# Fitting a nanobody to a DUF1934 protein

How can a nanobody's loops cover exposed methionines and aromatic rings while also accommodating the arginines and glutamates beside them? That is the problem posed by this largely β-stranded site on a DUF1934 domain-containing protein from Alicyclobacillus. All structures and outcomes here are computed, not measured: effects on binding are inferred by scoring the interfaces of predicted complexes.

Target: MFWLSDNEHNRQAQTCGLSWERYTEGSGDAEVERIPAAVWRQRGRAHYVSYEEPVSDKTGDVRTTLKIEADALTWIRHGLVTWTHTFRAGEEHTSRMLVGGQAMEITTSTKRLEIDVTGHGGRVFMEYDMIMGGDPQRIRLTLRFEQGECHEAHE

Starting nanobody: EVQLAESGGGLVEPGGSLRLSCAASGRTEGVPIMGWGRQAPGKQRELVATINDDGRTNYVDSVKGRFTISRDNAKNTVYLQMNSLKPEDTAVYYCNAFTFRSSMRFGLSWGQGTQVTVSS

This is the structural model for those sequences.
């Protein structure tokens, strides 16, 4: 009974700032990205951070939700891209990404996953290999979000 | 980034045909999926046809059997052959491209659009 468990520990949705730092092994530089208006909520023991994807088309055709649990990060995309993919340390996971009726198979092997969530925000670090029809690529990714009363520009 | 330029729109009578073209330029390496979307007045933009880099196609039901998508990878060009056009096909047609990177980053690019009008 999924939805009954989700109703036990609810937190009202709040605006948060979200930032990414991504490093692809063999790359010279990290990629940094900021999303100033994500929405953070809690349902049970899971935390959900949602935002519109910052793609080149500003219409926001894809919405992403990050489901953060004690030992897992689940990446959920809806819209013109549909995808659900779960990361857990020591696990290999395969999922299908759908774009306009076309499927792409994505396989990851998660080497490290570190999750720290407090009342004020959270940090997720992960290190994984991605396999997408070629040689694996090693990625290190750090996600940070911080609860604010809609005042992300302060500091 | 991928730049997309559409052409081939126009005014046509019901039952007529048009062929749309979309030239891709700029950063075109590793574009696994290209397609065509459309937006009618007052409606949300929708994908109507897609093609992947090995030639597999997909269509929404409303255009199956009437529209054909094709791709010339050497020219970085995608085409939409539209036959048996109906008034409900009236829309701005947009080319699109999808890219995906191992860092969980993707790109979803749309062109500027070309008008197709089907009226008697």
């Amino acid at each position: 009974m999924f939805w009954l468990s989700d109703n036990e520990h609810n937190r009202q949705a709040q605006t948060c700032g979200l930032s990414w730092e991504r490093y692809t092994e063999g790359s010279g530089d990290a990629e940094v990205e900021r999303i100033p208006a994500a929405v953070w909520r809690q349902r049970g023991r899971a935390h959900y951070v949602s935002y519109e994807e910052p793609v080149s088309d500003k219409t926001g055709d894809v919405r992403t939700t990050l489901k953060i649990e004690a030992d897992a990060l689940t990446w959920i995309r809806h819209g013109l891209v549909t995808w659900t993919h779960t990361f857990r340390a020591g696990e290999e996971h395969t999922s299908r990404m759908l774009v306009g009726g076309q499927a792409m198979e994505i396989t990851t092997s998660t080497k490290r996953l570190e999750i720290d969530v407090t009342g004020h925000g959270g940090r997720v670090f992960m290190e994984y290999d991605m396999i997408m029809g070629g040689d694996p690529q090693r990625i290190r990714l750090t996600l940070r979000f911080e609860q604010g009363e809609c005042h992300e520009a302060h500091e | 980034e991928v730049q997309l330029a559409e052409s081939g729109g126009g005014l046509v009578e019901p039952g007529g045909s048009l062929r749309l073209s979309c030239a891709a330029s700029g950063r075109t390496e590793g574009v696994p999926i290209m397609g065509w979307g459309r937006q009618a007045p007052g409606k949300q933009r929708e994908l109507v046809a897609t093609i992947n880099d090995d030639g597999r196609t997909n269509y929404v039901d409303s255009v199956k059997g009437r529209f054909t998508i094709s791709r010339d990878n050497a020219k970085n060009t995608v085409y939409l052959q539209m036959n048996s056009l109906k008034p409900e096909d009236t829309a701005v047609y947009y080319c699109n491209a999808f890219t995906f990177r191992s860092s969980m980053r993707f790109g979803l690019s749309w062109g500027q659009g070309t008008q197709v009008t089907v009226s008697s």

Numbering runs sequentially along each chain, without an antibody scheme. Every swap is in the binder, and each trial is made on and compared with the incumbent, the best design so far.

## Trial 1: R56->N

Problem. Does shortening this CDR2 arginine to asparagine matter?

Solution. The ranking is about the same, so the incumbent stays. Either residue hydrogen-bonds to target Q102 through its backbone, which probably explains the tolerance.

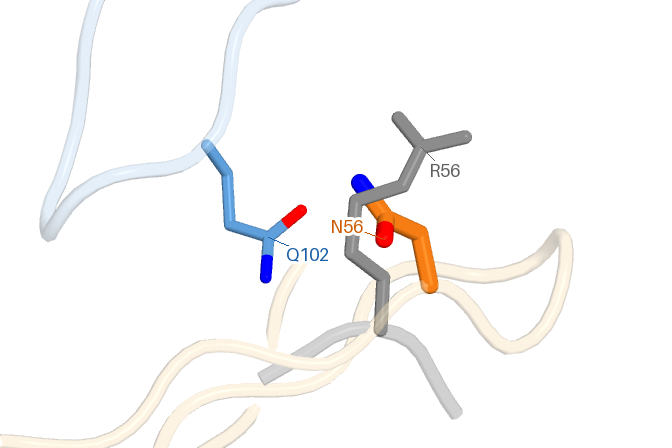
R56->N beside target Q102, with the old side chain gray, the new one orange and target residues blue. Dashes in these pictures mark polar contacts in a single prediction; a bond that most other predictions lack is treated as absent in the text.

## Trial 2: P32->F

Problem. What happens when phenylalanine replaces a CDR1 proline?

Solution. The design ranks better and becomes the incumbent. Proline reaches only target M104, whereas phenylalanine also covers target M97 and V99. A broad nonpolar ring plausibly suits this greasy strand surface, outweighing contacts lost by binder I33 and L108.

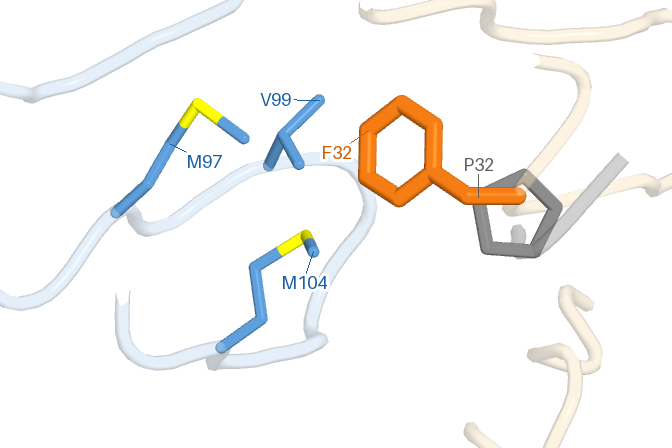
P32->F with target M97, V99 and M104.

## Trial 3: I33->A + N52->S + M104->Q

Problem. How does one swap in each CDR play out?

Solution. The trio ranks worse and is discarded. Alanine gives up isoleucine's hold on target V99 and only grazes Q102, against which serine rests much as asparagine does. In CDR3, glutamine trades methionine's contacts with target W83, F87 and M130 for others, including hydrogen bonds to R22 and Y128. Lost nonpolar packing is a likely cost, though no swap is isolated.

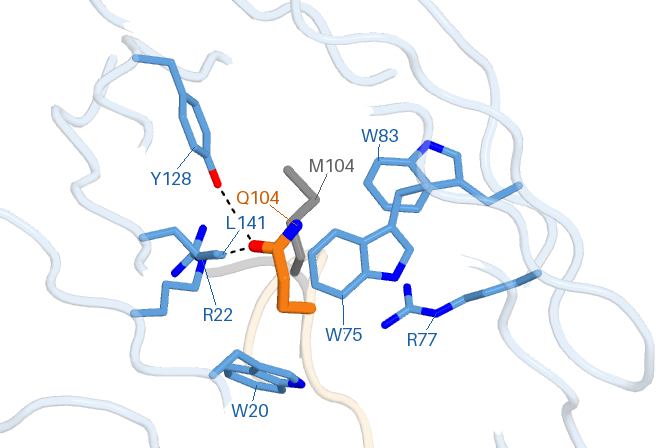
M104->Q with target W20, R22, W75, R77, W83, Y128 and L141.

## Trial 4: R27->L

Problem. Can leucine stand in for this CDR1 arginine?

Solution. The variant is inferior by the score, and arginine stays. Its salt bridge to target E31 disappears, and leucine finds no lasting partner. Binder F32 also leaves target M97, V99 and M104, so the cost may extend beyond the charge pair.

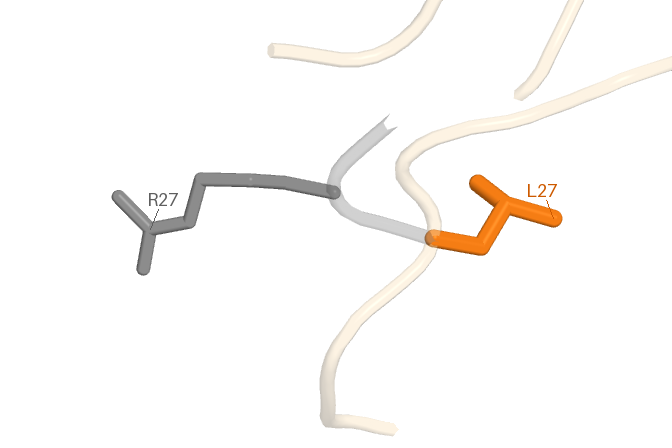
R27->L, with the old binder laid onto the new pose and no target residue close enough to draw.

## Trial 5: F98->W + S103->D + G107->R

Problem. What do a larger ring and two charges do in CDR3?

Solution. Together they rank better, and all three carry forward. Tryptophan extends phenylalanine's contact with target V99 to L80 and V81. Serine already lies against target R22, but aspartate adds a salt bridge there, a hydrogen bond to Y128 and contact with I139. Where glycine just brushes target V55, arginine meets S56 and pairs with D57. Each looks chemically complementary, so the credit cannot be divided.

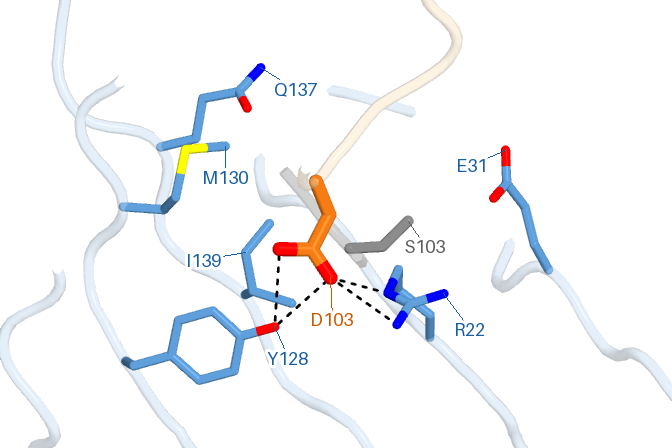
S103->D with target R22, E31, Y128, M130, Q137 and I139.

## Trial 6: I33->V + I51->G + T57->W

Problem. How does resizing three side chains in CDR1 and CDR2 fare?

Solution. It ranks worse, leaving the incumbent in place. The shorter valine keeps target Q102 but loses V99. Binder positions 51 and 57 hardly reach target Q102 before or after, so contacts say little about them. Glycine might loosen CDR2 by removing a side chain that usually supports the fold.

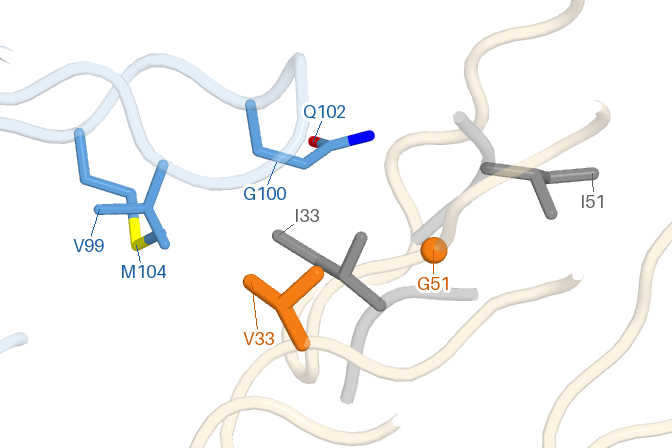
I33->V + I51->G with target V99, G100, Q102 and M104.

## Trial 7: T57->S

Problem. Does this CDR2 threonine need its methyl group?

Solution. The ranking scarcely moves, and threonine is retained. Both residues only skim target Q102, so the methyl appears to contribute little.

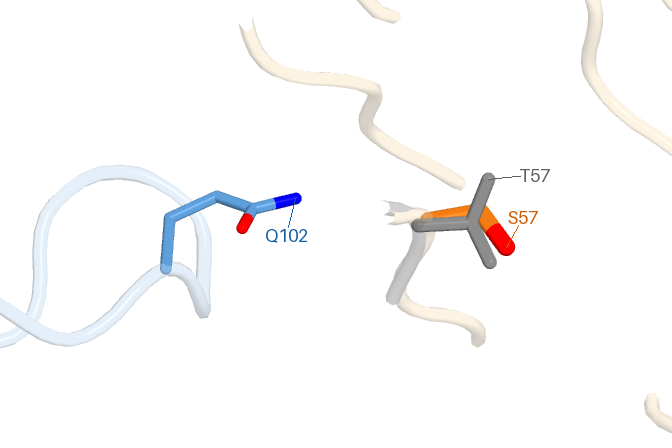
T57->S beside target Q102.

## Trial 8: M104->Q

Problem. What does this CDR3 glutamine do on its own?

Solution. Alone, it ranks worse and is dropped. Methionine lies against target W83, I106 and M130. Glutamine instead meets target W20, R22, W75 and L141 and hydrogen-bonds to R22 and Y128, while the backbone bond to R77 survives. The new bonds apparently fail to repay the cost of taking an amide out of water and giving up methionine's nonpolar fit.

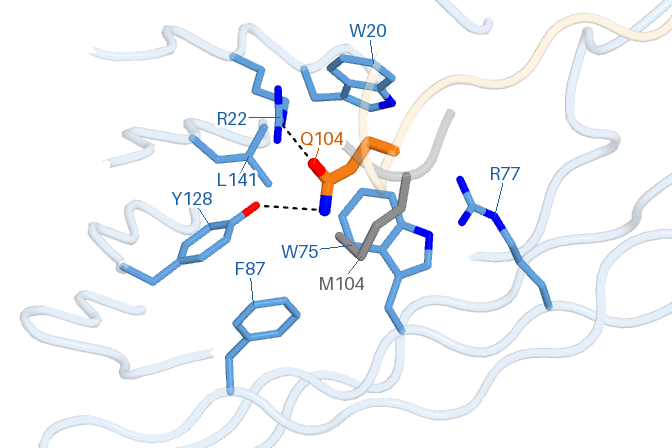
M104->Q with target W20, R22, W75, R77, F87, Y128 and L141, the old binder laid onto the new pose.

## Trial 9: F32->Y + W98->E + S102->D

Problem. What follows from a hydroxyl in CDR1 and two acids in CDR3?

Solution. The design ranks far worse and is set aside. Tyrosine keeps phenylalanine's contact with target M104. Glutamate pairs with target R77 and touches M97 and V99, but abandons tryptophan's contacts with L80 and V81. Aspartate puts negative charge near target E31, which serine merely grazes. The binder also repositions, perhaps through both repulsion and the loss of a large ring.

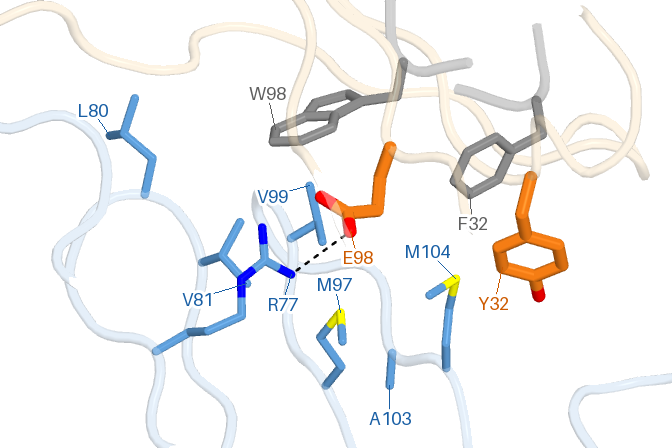
W98->E + F32->Y with target R77, L80, V81, M97, V99, A103 and M104.

## Trial 10: R56->P + D103->F + R107->S

Problem. How does removing three charges from CDR2 and CDR3 compare?

Solution. By the score it is inferior, so the incumbent holds. Proline preserves the backbone bond to target Q102 but loses arginine's bond to A103. Phenylalanine lies against target M130 and I139, forfeiting aspartate's salt bridge to R22 and hydrogen bond to Y128. Serine lacks arginine's contacts with target S56 and D57. The lost polar pairings may together explain the decline.

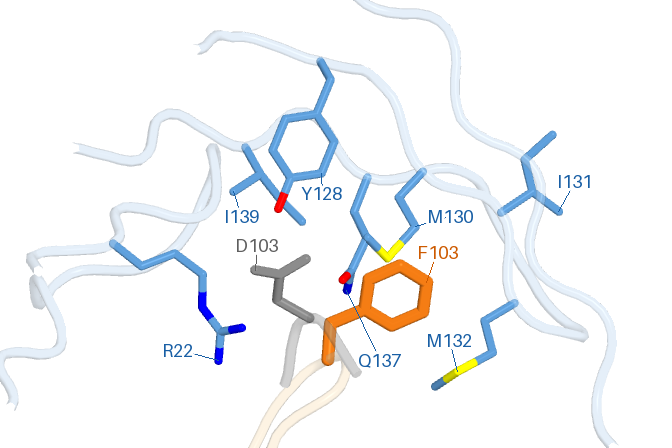
D103->F with target R22, Y128, M130, I131, M132, Q137 and I139.

## Trial 11: I33->L + S102->G + R107->Y

Problem. What comes of leucine in CDR1 with glycine and tyrosine in CDR3?

Solution. This combination is superior by the score and takes over as incumbent. Leucine retains isoleucine's contacts with target V99 and Q102. Glycine gains a backbone hydrogen bond to target Y128, possibly through added flexibility. Tyrosine exchanges the salt bridge to target D57 for a hydrogen bond to R22. Binder F32 also regains target M97 and V99, and binder R27 pairs with E31 again. The gain belongs to the set.

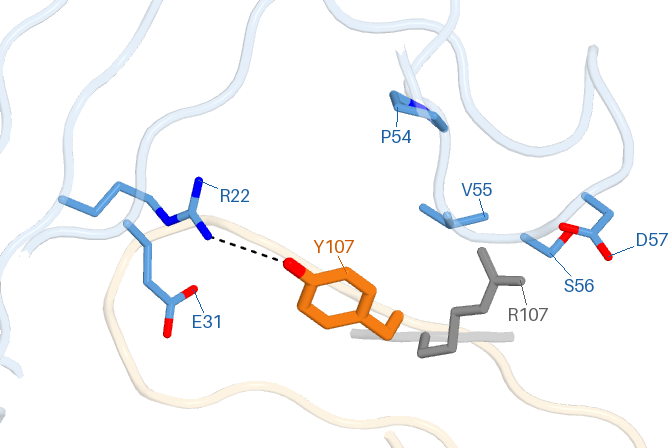
R107->Y with target R22, E31, P54, V55, S56 and D57.

## Trial 12: L33->K + I51->R + F100->N

Problem. Can three nonpolar residues, one per CDR, turn polar?

Solution. The result ranks far worse, and none is kept. Lysine bonds to the backbone of target V99 but loses leucine's packing against V99 and Q102. Arginine at 51 makes no stable contact, where isoleucine makes little. Asparagine only brushes target M132, whereas phenylalanine covers W83, M130 and M132. Uncovering two hydrophobic patches is a plausible cause.

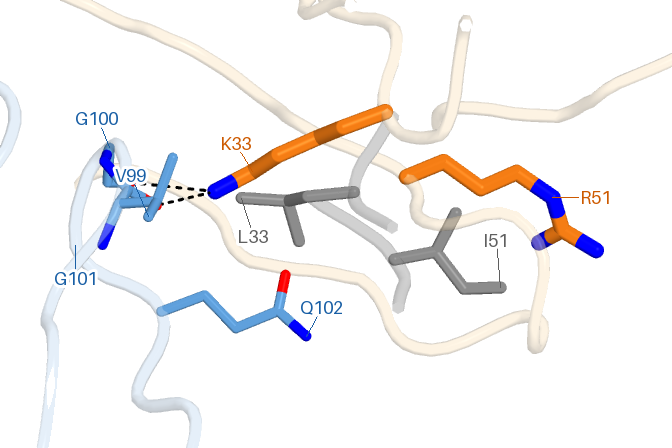
L33->K + I51->R with target V99, G100, G101 and Q102.

## Trial 13: R56->T + F100->N + Y107->F

Problem. How does the same CDR3 asparagine fare with different companions?

Solution. It again ranks worse, though less severely, and the incumbent remains. Threonine keeps the backbone bond to target Q102. Asparagine touches target M132 but leaves W83 and M130. Without tyrosine's hydroxyl, binder position 107 cannot hydrogen-bond to target R22. Both CDR3 swaps are therefore suspects.

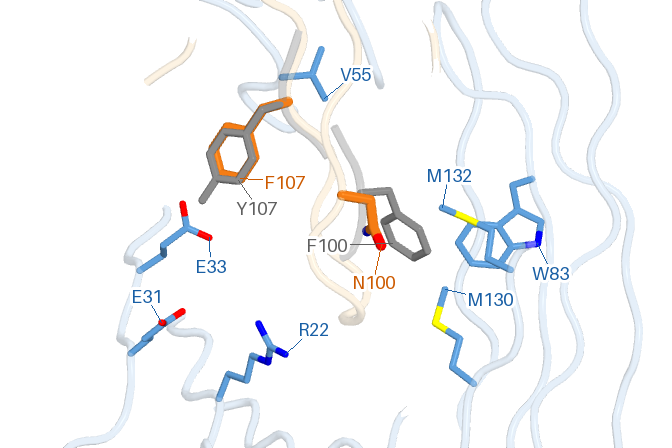
F100->N + Y107->F with target R22, E31, E33, V55, W83, M130 and M132.

## Trial 14: N58->D

Problem. What is the effect of turning this CDR2 amide into an acid?

Solution. The two designs rank about level, and asparagine stays. Aspartate still rests against target G101 but loses Q102. Neither target residue is charged, which may explain the indifference.

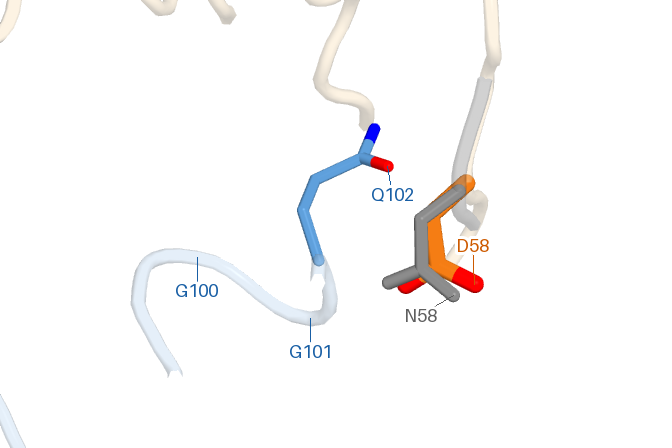
N58->D with target G100, G101 and Q102.

## Trial 15: T50->I + D103->N + F106->Y

Problem. What happens when polar groups are redistributed across CDR2 and CDR3?

Solution. This set is far inferior by the score and is rejected. Isoleucine touches target G100 and Q102 but cannot make threonine's hydrogen bonds to them. Asparagine replaces an unfavorable approach to target E31 with a hydrogen bond, yet sacrifices the R22 salt bridge. Tyrosine keeps target R77 and V81 and reaches V55, but loses phenylalanine's contacts with W83 and M97. All three could contribute.

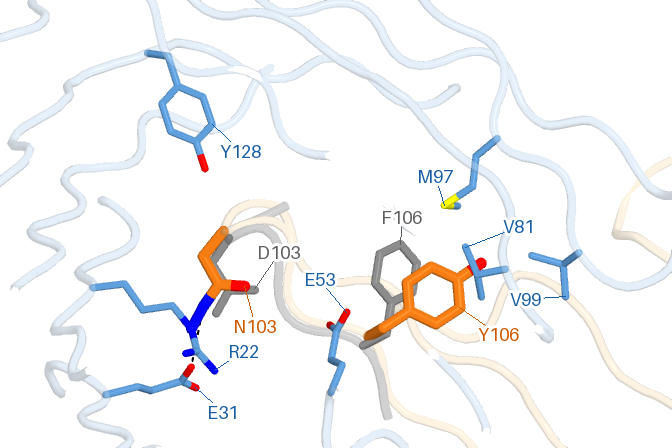
F106->Y + D103->N with target R22, E31, E53, V81, M97, V99 and Y128.

## Trial 16: R101->V + G102->K + D103->S

Problem. How does rewriting three consecutive CDR3 residues turn out?

Solution. It ranks far worse, so the incumbent stands. Arginine and valine at 101 both make only glancing contact. Lysine reaches target T24, but glycine's backbone bond to Y128 is gone. Serine hydrogen-bonds to target R22 in place of aspartate's salt bridge. The loop seems to lose two anchors at once.

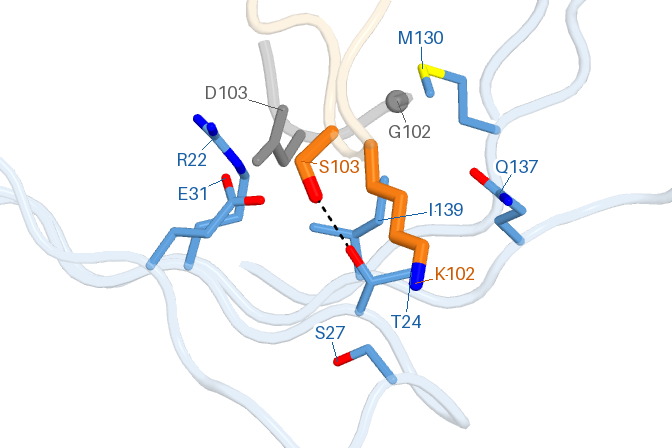
D103->S + G102->K with target R22, T24, S27, E31, M130, Q137 and I139.

## Trial 17: R105->I + F106->G + L108->Q

Problem. What about three swaps toward the end of CDR3?

Solution. The variant ranks far worse and is not adopted. Arginine lies along target W20 and R22, pairs with E33 and bonds to the P54 backbone, whereas isoleucine sits against R77 and V81. Glycine loses all of phenylalanine's contacts, with target R77, V81, W83 and M97. Glutamine loses leucine's packing and backbone bond to target V55. The binder settles differently, probably because so much support goes together.

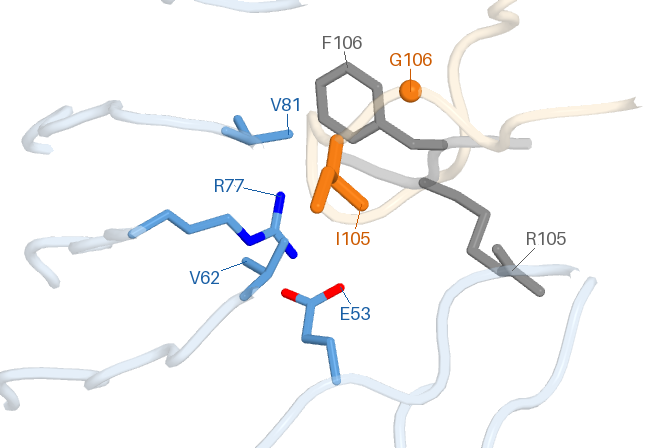
R105->I + F106->G with target E53, V62, R77 and V81, the old binder laid onto the new pose.

## What this target wants from a binder

The overall best is the design from trial 11, carrying P32->F + I33->L + F98->W + S102->G + S103->D + G107->Y. It ranks far better than the start, and its interface is predicted with confidence.

Final nanobody: EVQLAESGGGLVEPGGSLRLSCAASGRTEGVFLMGWGRQAPGKQRELVATINDDGRTNYVDSVKGRFTISRDNAKNTVYLQMNSLKPEDTAVYYCNAWTFRGDMRFYLSWGQGTQVTVSS

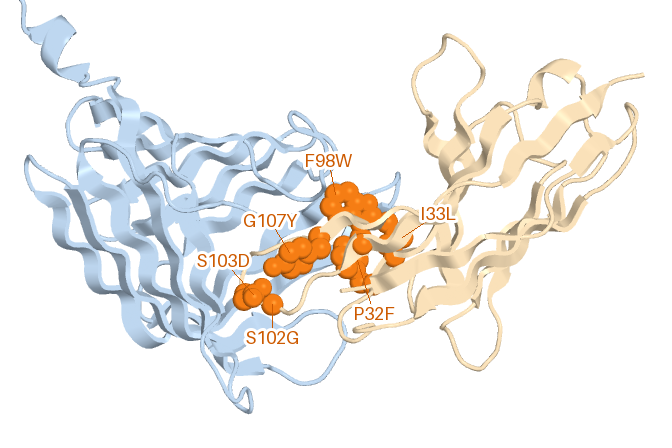
The whole final complex, with the target pale blue, the binder pale orange and side chains that differ from the start as orange spheres.

The predictions favor broad nonpolar coverage. Binder F32 and L33 cover the target's M97, V99, Q102 and M104. In CDR3, aromatics at 98, 100 and 106 span the target's L80, V81, W83, M130 and M132, while binder M104 nestles among target W75, W83, F87 and L141.

Around that core, they favor matched polar partners: binder R27 with target E31, R105 with target E33, D103 and Y107 with target R22, and T50 with target G100 and Q102. Binder G102 and L108 add backbone bonds to target Y128 and V55. Single swaps support the choices at binder positions 27, 32 and 104, while the rest depend on grouped swaps and modelled contacts.

Binder positions 56, 57 and 58 tolerate the single swaps tried. The predictions disfavor shrinking the nonpolar anchors or making them polar, even in exchange for new hydrogen bonds or a salt bridge.